# Binder mutations against a bacterial fasciclin domain-containing protein

The target is a fasciclin domain-containing protein from bacteria.

Target sequence: MKKLAVALAVISAFTFSAQAGDKMDHSKMGHEKNIYDTAASTKMFSTLTAALKAGGKKEMLEEDKGPFTVFAPTDEAFQKLPEGTVESLLKPENKEKLGKILAYHVLKGKVMAADVKTMEADTAEGSKLNVKLDDGKVMVNNANVVKTDIAASNGVIHVIDTVLMPPDAQ

Starting minibinder sequence: DEERELIFNLLVFHRLLGFLIKHGLYEAADKLHSLFHEYVLNNKKIFIEDVIKIGRDGAKSEEIFEEFLRKMEKWMKEAMEFVNQ

Modelled complex:
């Protein structure tokens, strides 16, 4: 239990840091939240939301530049990454790489499930995604799309079961 | 600062969530998920006592709870070293 007491002291020191609020209250802005706030209010995207903050991509998905289509990996999708991958991407020297990975999940334009066809799609990162429609199932690269058409004010979110990695990040 | 705290909490959450899922402790995983989600959404502080309670209430045996505590301490130390580089 002595080791737990040390861990408690470390956590307490961190959690007692200045707590300047950086959250936005969107309850007054209308019925639909933007893509970032929709993801942030959705529990299964907690890792994605934190990664967007850390990678400097929060504002991209809040802005009125849309519409966008976002393939949002779940927290379980992040669990499939090789051990140590999340830690590596969070290193300060990898912040640009993390941002590129996040942008690879974003398409310009609103692509609803009904409009999906087998194609290559241009991402905000610049590389292409391979979208495959097979017997009513949608895949993007090696990821299954497991839920579609989550509405947001500046686009749409589709849920994927695997984190998308750009070709030059592999 | 706020970014270091975010990274610390993300690293610890990622590892602890993996542990709970691996051991089939899905109710505990959901509760830990909710704590991290409230932190990310509302900047609600995560207190170690709440994480310990999740592990205690969720563990199916004392052996699993003791392993949860060892892993939590290990990963918090590693995350602290990470953010202090």
């Amino acid at each position: 239990m002595k080791k737990l007491a040390v861990a408690l002291a470390v956590i307490s020191a961190f959690t007692f840091s200045a707590q300047a609020g950086d959250k936005m209250d969107h309850s007054k802005m209308g019925h639909e939240k933007n893509i970032y706030d929709t993801a942030a209010s959705t529990k299964m995207f907690s890792t994605l939301t934190a990664a967007l903050k850390a990678g400097g991509k929060k504002e991209m998905l809040e802005e009125d530049k849309g519409p966008f289509t976002v393939f949002a990996p779940t927290d379980e999708a992040f669990q499939k990454l090789p051990e140590g991958t999340v830690e590596s991407l969070l290193k300060p020297e990898n912040k640009e790489k993390l941002g590129k990975i996040l942008a690879y999940h974003v398409l310009k334009g609103k692509v609803m499930a009904a409009d999906v066809k087998t194609m290559e799609a241009d991402t905000a990162e610049g590389s292409k995604l391979n979208v495959k429609l097979d017997d009513g199932k949608v895949m993007v690269n090696n990821a299954n799309v497991v839920k579609t058409d989550i509405a947001a004010s500046n686009g749409v979110i589709h849920v994927i079961d695997t984190v998308l990695m750009p070709p030059d990040a592999q | 600062d706020e970014e270091r705290e975010l990274i610390f909490n993300l690293l610890v959450f990622h590892r602890l969530l993996g542990f709970l899922i691996k051991h089939g402790l899905y109710e505990a995983a959901d509760k830990l998920h909710s704590l991290f989600h409230e932190y990310v959404l509302n900047n609600k502080k995560i207190f170690i006592e709440d994480v310990i309670k999740i592990g205690r209430d969720g563990a199916k045996s004392e052996e699993i709870f003791e392993e949860f505590l060892r892993k939590m301490e290990k990963w918090m130390k590693e995350a602290m070293e990470f953010v202090n580089q």

Every structure and change in binding described here is predicted rather than measured.

## Arg15 to Glu

What happens when the charge at binder position 15, in helix 1, is reversed?

Prediction: The candidate ranks lower, and the starting design remains the running best. Arg15 forms salt bridges with the target's Glu83 and Glu87, whereas Glu15 makes no lasting contact. Its negative charge is probably repelled by this acidic patch.

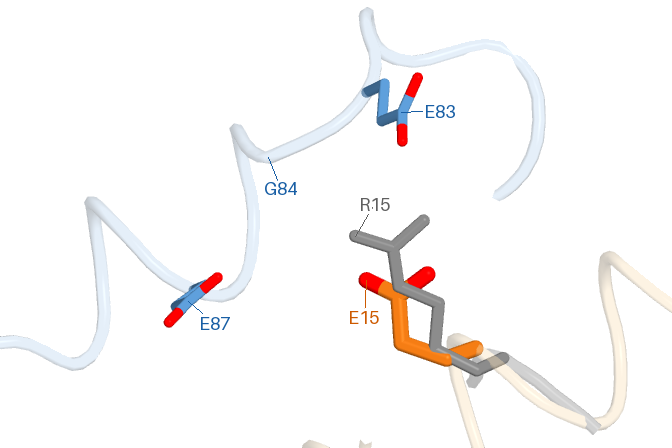
Arg15 to Glu, with the old side chain in gray, the new one in orange and target residues Glu83, Gly84 and Glu87 in blue. Here and below, any dashes link polar atoms that lie close in one sampled model; the text goes by what most predictions agree on, which may be fewer bonds.

## Phe13 to Tyr

How does adding a hydroxyl to this ring in helix 1 affect the design?

Prediction: The modelled interface improves greatly, and Tyr13 is carried forward. Phe13 only grazes the target's Thr47 and Asp75, while Tyr13 hydrogen bonds to Asp75. Pairing a hydroxyl donor with that carboxylate likely explains the gain. Elsewhere, binder His37 gains a hydrogen bond to target Ser46 and loses its bond to the backbone of target Ala40, a residue that binder Leu41 also stops touching.

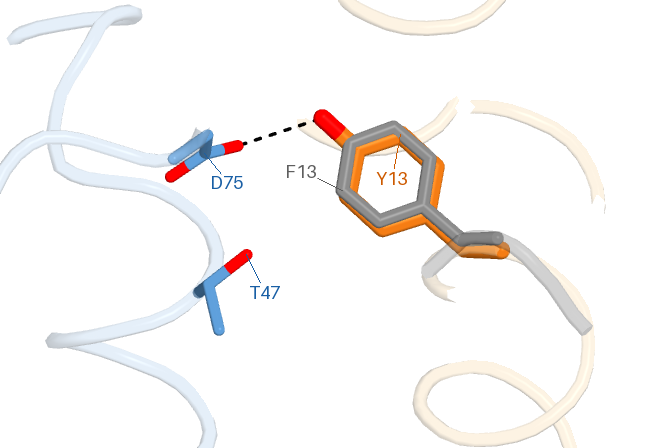
Phe13 to Tyr, with target residues Thr47 and Asp75.

## Tyr26 to Ile and Leu41 to Lys

What do these two mutations in helix 2 do together?

Prediction: The candidate is more likely to bind, by the model, and becomes the running best. Neither Tyr26 nor Ile26 steadily engages the target, and Lys41 rests against target Ser41 as leucine does. The binder shifts position, but the contacts do not explain the gain, and neither mutation can be credited alone.

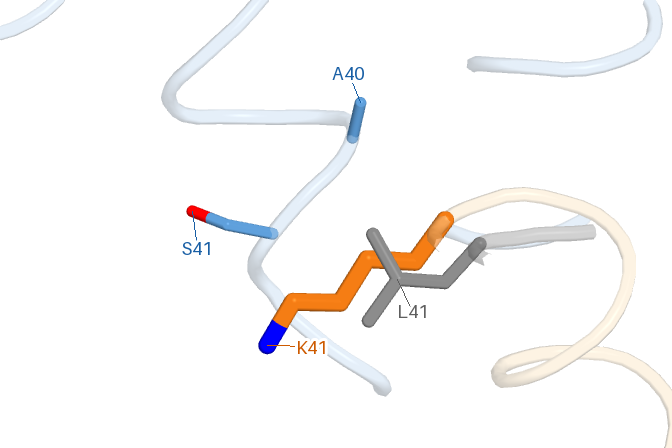
Leu41 to Lys, with target residues Ala40 and Ser41.

## Phe36 to Met

What follows when a flexible side chain replaces this ring in helix 2?

Prediction: The mutation is computed to be highly unfavorable, so Phe36 stays. Its ring lies against the target's Ser46 and Ala50, and with methionine the binder cannot be reliably placed on the target. A broad, rigid ring may cover these small helical residues in a way that a slender chain cannot.

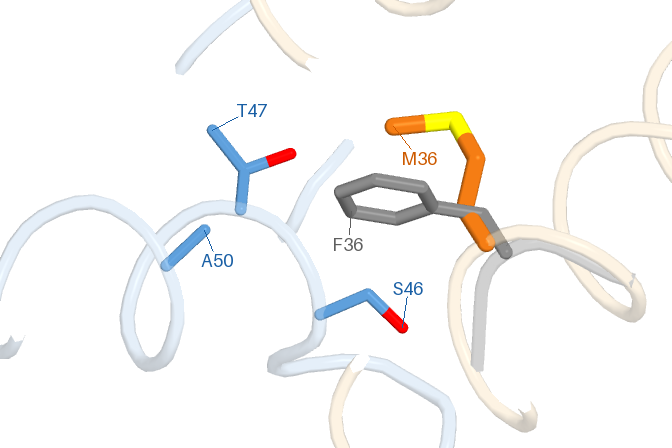
Phe36 to Met, with target residues Ser46, Thr47 and Ala50.

## Phe8 to Tyr

How does the binder fare with an added hydroxyl at position 8 of helix 1?

Prediction: It ranks about level with the running best, which keeps Phe8. The binder's placement changes, but neither ring holds a steady target contact. Unlike the hydroxyl of binder Tyr13, this one appears to have no partner.

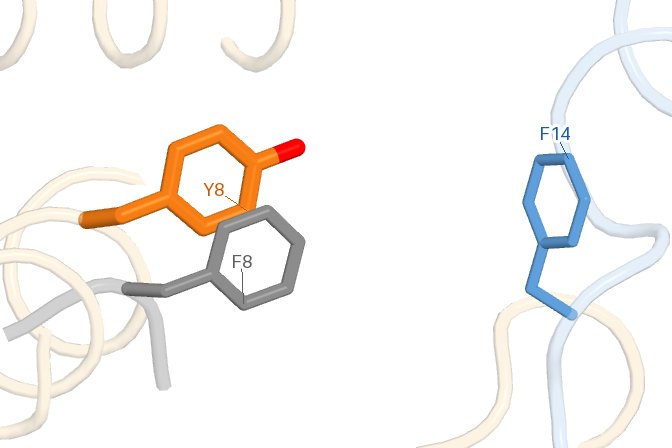
Phe8 to Tyr, with target residue Phe14.

## Leu11 to Ile

What is the effect of moving the branch point of this helix 1 side chain?

Prediction: The predicted effect is roughly neutral, and Leu11 stays. Both isomers sit against the target's Glu87 and Leu90, which suggests that either hydrophobic shape fits. As the binder moves, its Arg15 gains packing against target Glu83, and its Phe82 against target Glu87.

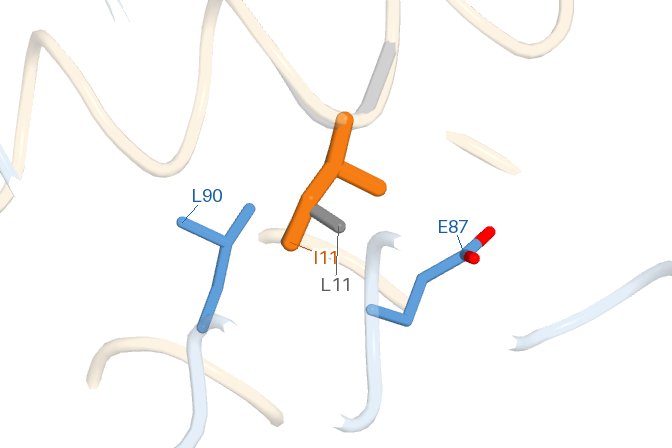
Leu11 to Ile, with the old binder laid onto the new pose beside target Glu87 and Leu90.

## Glu73 to Trp

What does exchanging an acid for a large aromatic residue in helix 4 do?

Prediction: The ranking is essentially unchanged, and Glu73 is retained. Although the binder settles differently, neither residue keeps in contact with the target, so the added hydrophobic surface seems to go unused.

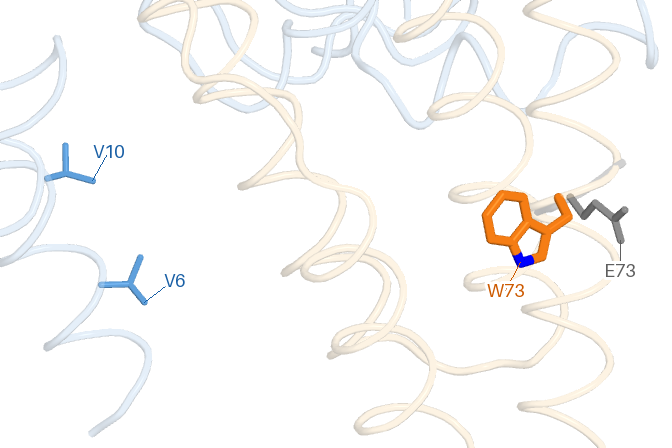
Glu73 to Trp, with target residues Val6 and Val10.

## Arg15 to Leu

How does a nonpolar residue at position 15 compare with arginine?

Prediction: By the model, the candidate is about as likely to bind, and Arg15 stays. The salt bridges to target Glu83 and Glu87 vanish, leaving leucine just brushing Glu87. In the altered pose, binder Asp30 loses a backbone hydrogen bond with target Lys43, and binder Glu5 meets target Phe16. The bridges appear dispensable, which supports repulsion as the problem with glutamate here.

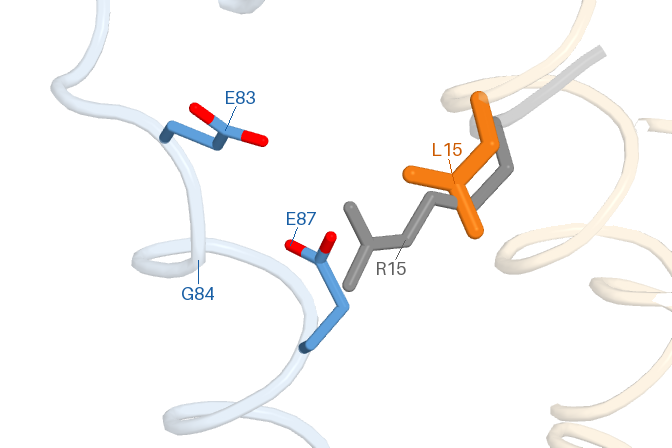
Arg15 to Leu, with target residues Glu83, Gly84 and Glu87.

## His33 to Trp

What happens with a larger ring system at this position in helix 2?

Prediction: The mutation is computed to be about neutral and is not kept. Like histidine, tryptophan touches target Lys43 and Asp75, hydrogen bonding to Asp75 and the Lys43 backbone. It also reaches target Met44.

The binder repositions, with its Arg15 losing the salt bridge to target Glu83 and leaning on target Glu87. Binder Ile48 and Glu73 meet target Leu8 and Lys3, respectively, outside the main site. The added contact brings no net benefit.

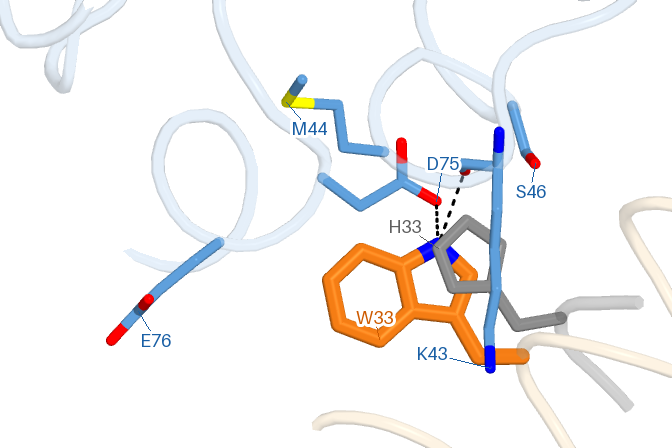
His33 to Trp, with target residues including Lys43, Met44 and Asp75.

## His33 to Gln

What happens with a flexible amide at the same position?

Prediction: The candidate ranks higher, and Gln33 joins the running best. Glutamine keeps the packing against target Lys43 and the hydrogen bond to target Asp75, but gives up the bond to the Lys43 backbone and the packing against Asp75. The pose adjusts, bringing binder Phe82 against target Glu87 and breaking the backbone hydrogen bond between binder Asp30 and target Lys43. The amide may meet Asp75 with less strain than a ring, though the contacts alone do not explain the gain.

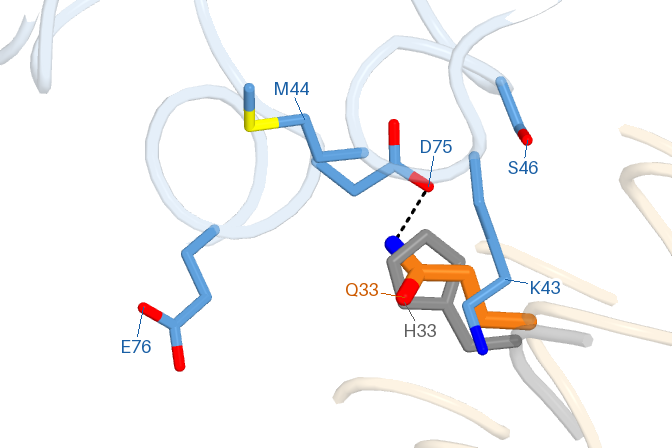
His33 to Gln, with target residues including Lys43, Met44 and Asp75.

## Leu10 to His and Gln33 to Trp

How does a polar ring in helix 1 combine with tryptophan in helix 2?

Prediction: The modelled interface deteriorates sharply, and both mutations are dropped. In the running best, Leu10 nestles among target Thr47, Ala50 and Leu90, while Gln33 engages target Lys43 and Asp75. The candidate has no dependable bound arrangement. Since Trp33 is tolerated in an earlier candidate, suspicion falls on polar histidine in a largely nonpolar spot, but that mutation is not tested alone.

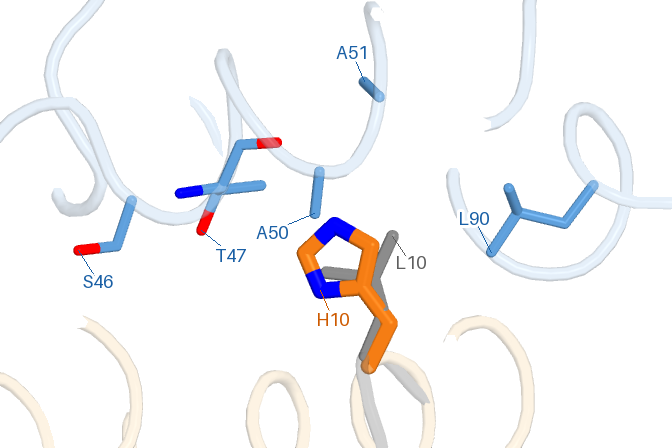
Leu10 to His, with the candidate laid onto the earlier pose beside target residues including Thr47, Ala50 and Leu90.

## Arg15 to Asn and Ser34 to Glu

What results from a short amide in helix 1 together with an acid in helix 2?

Prediction: The pair ranks about the same as the running best and is not adopted. Asn15 replaces the salt bridges to target Glu83 and Glu87 with a hydrogen bond to Glu87. Where Ser34 hydrogen bonds to target Lys43, Glu34 lies alongside that lysine and forms a salt bridge. The effects could cancel, or both could be small.

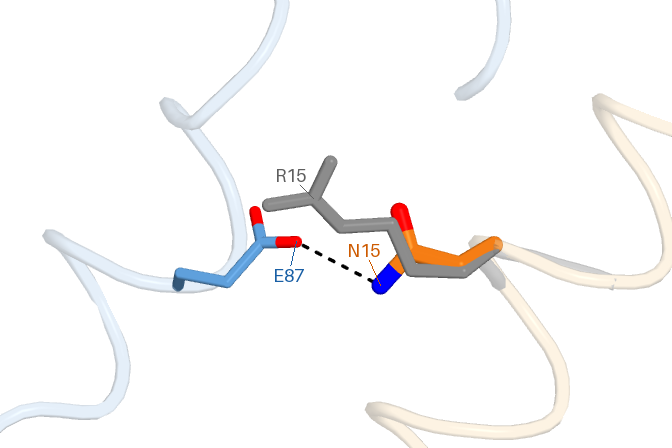
Arg15 to Asn, with the old binder laid onto the new pose beside target Glu87.

## Leu17 to Ser and Phe82 to Val

How does the design respond to smaller side chains in helices 1 and 4?

Prediction: Computed binding hardly changes, and neither mutation is kept. Leu17 rests on target Gln79, which serine only skims. Phe82 spans target Glu87, Leu90 and Lys91, whereas valine reaches only Lys91. Meanwhile, binder Arg15 gains packing against target Glu87, and binder Gln33 hydrogen bonds to the backbone of target Lys43. The lost contacts may be peripheral, or offset by these gains.

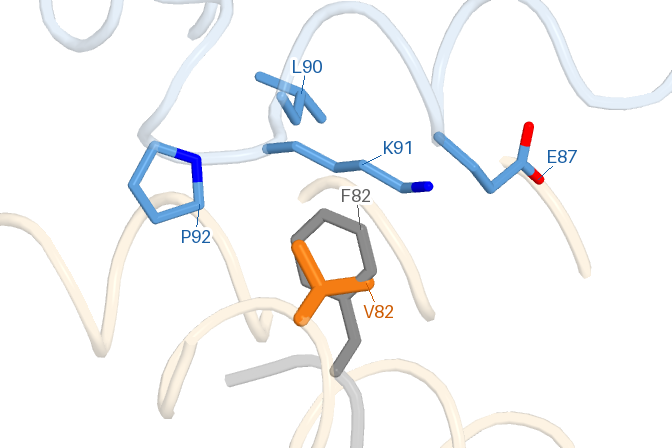
Phe82 to Val, with target residues Glu87, Leu90, Lys91 and Pro92.

## Leu11 to Val

What does shortening this hydrophobic residue in helix 1 do?

Prediction: The predicted effect is negligible, so Leu11 remains. Valine keeps leucine's contact with target Glu87 but no longer reaches target Leu90. Binder Arg15 gains packing against target Glu83, and binder Lys45 against target Phe16. Position 11 may tolerate trimming because binder Ile7 and Leu10 also cover Leu90.

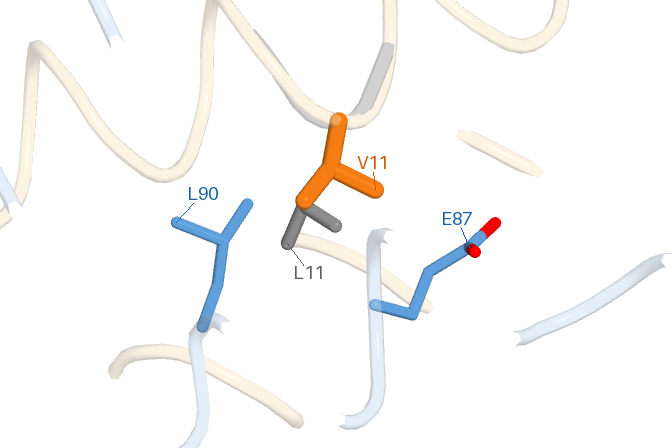
Leu11 to Val, with the old binder laid onto the new pose beside target Glu87 and Leu90.

## Leu6 to Tyr

How does an aromatic residue fare near the start of helix 1?

Prediction: The model makes this candidate less likely to bind, and Leu6 is retained. Leucine fits against target Ala50, Lys53 and Ala54. Tyrosine keeps Ala50 and Lys53 but loses Ala54, and the backbone hydrogen bond between binder Val40 and target Lys53 disappears. The long, flat ring probably fits this stretch of helix less well and may displace the lysine.

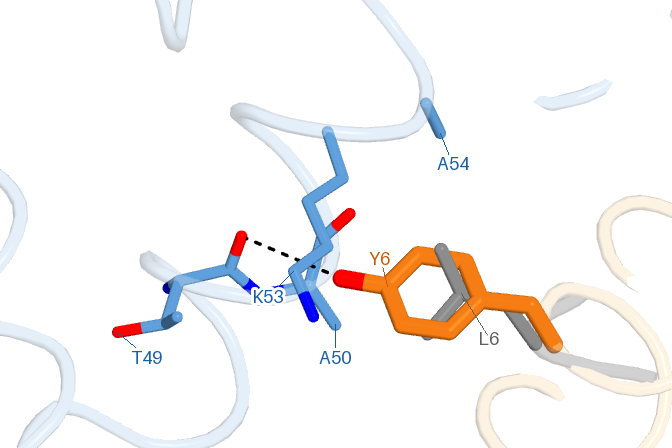
Leu6 to Tyr, with the old binder laid onto the new pose beside target Thr49, Ala50, Lys53 and Ala54.

## Arg15 to Tyr

What is the effect of a hydroxyl-bearing ring at position 15?

Prediction: The modelled interface is about as favorable as before, and Arg15 stays. A hydrogen bond to target Glu87 replaces the salt bridges to Glu83 and Glu87, while binder Lys45 picks up contact with target Ser17. Again, positive charge seems optional here.

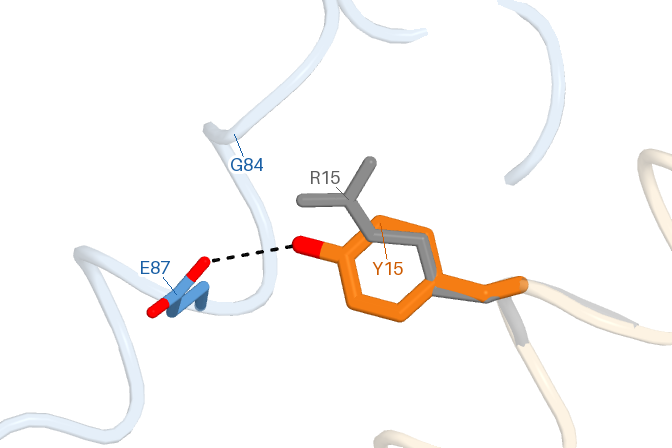
Arg15 to Tyr, with the old binder laid onto the new pose beside target Gly84 and Glu87.

## Phe13 to Tyr, Tyr26 to Ile, His33 to Gln and Leu41 to Lys

The best design overall carries these four mutations. It ranks far higher than the start, and its interface is predicted with confidence.

Final sequence: DEERELIFNLLVYHRLLGFLIKHGLIEAADKLQSLFHEYVKNNKKIFIEDVIKIGRDGAKSEEIFEEFLRKMEKWMKEAMEFVNQ

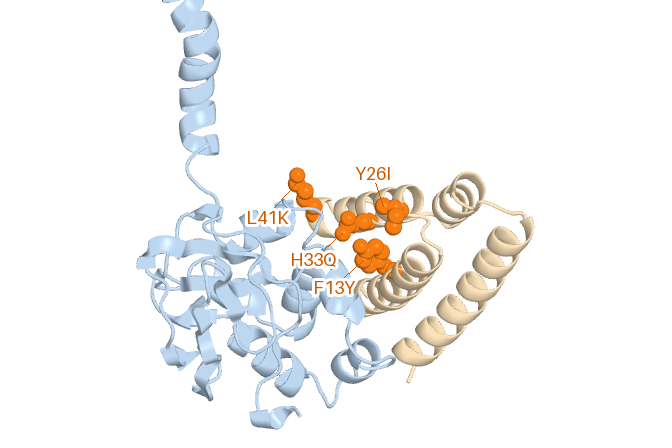
The whole final complex, with the target in pale blue, the binder in pale orange and side chains that differ from the start as orange spheres.

The predictions favor a binder whose first two helices bring a well-fitted hydrophobic center to the target: Leu6 against Ala50, Lys53 and Ala54, Leu10 against Thr47, Ala50 and Leu90, and aromatic Phe36 over Ser46 and Ala50. Beside it, they favor neutral hydrogen bond donors facing target Asp75, above all Tyr13 and also Gln33. Binder His14, His37 and Val40 extend the interface, though no candidate tests them.

Other binder positions allow more choice. Position 11 accepts leucine, isoleucine or valine, and position 15 accepts arginine or the uncharged residues tried. Ile26 and Lys41 are supported only as a pair.

The predictions weigh against an acid at binder position 15, methionine in place of the ring at 36, a bulky tyrosine at 6 and, less certainly, a polar residue at 10.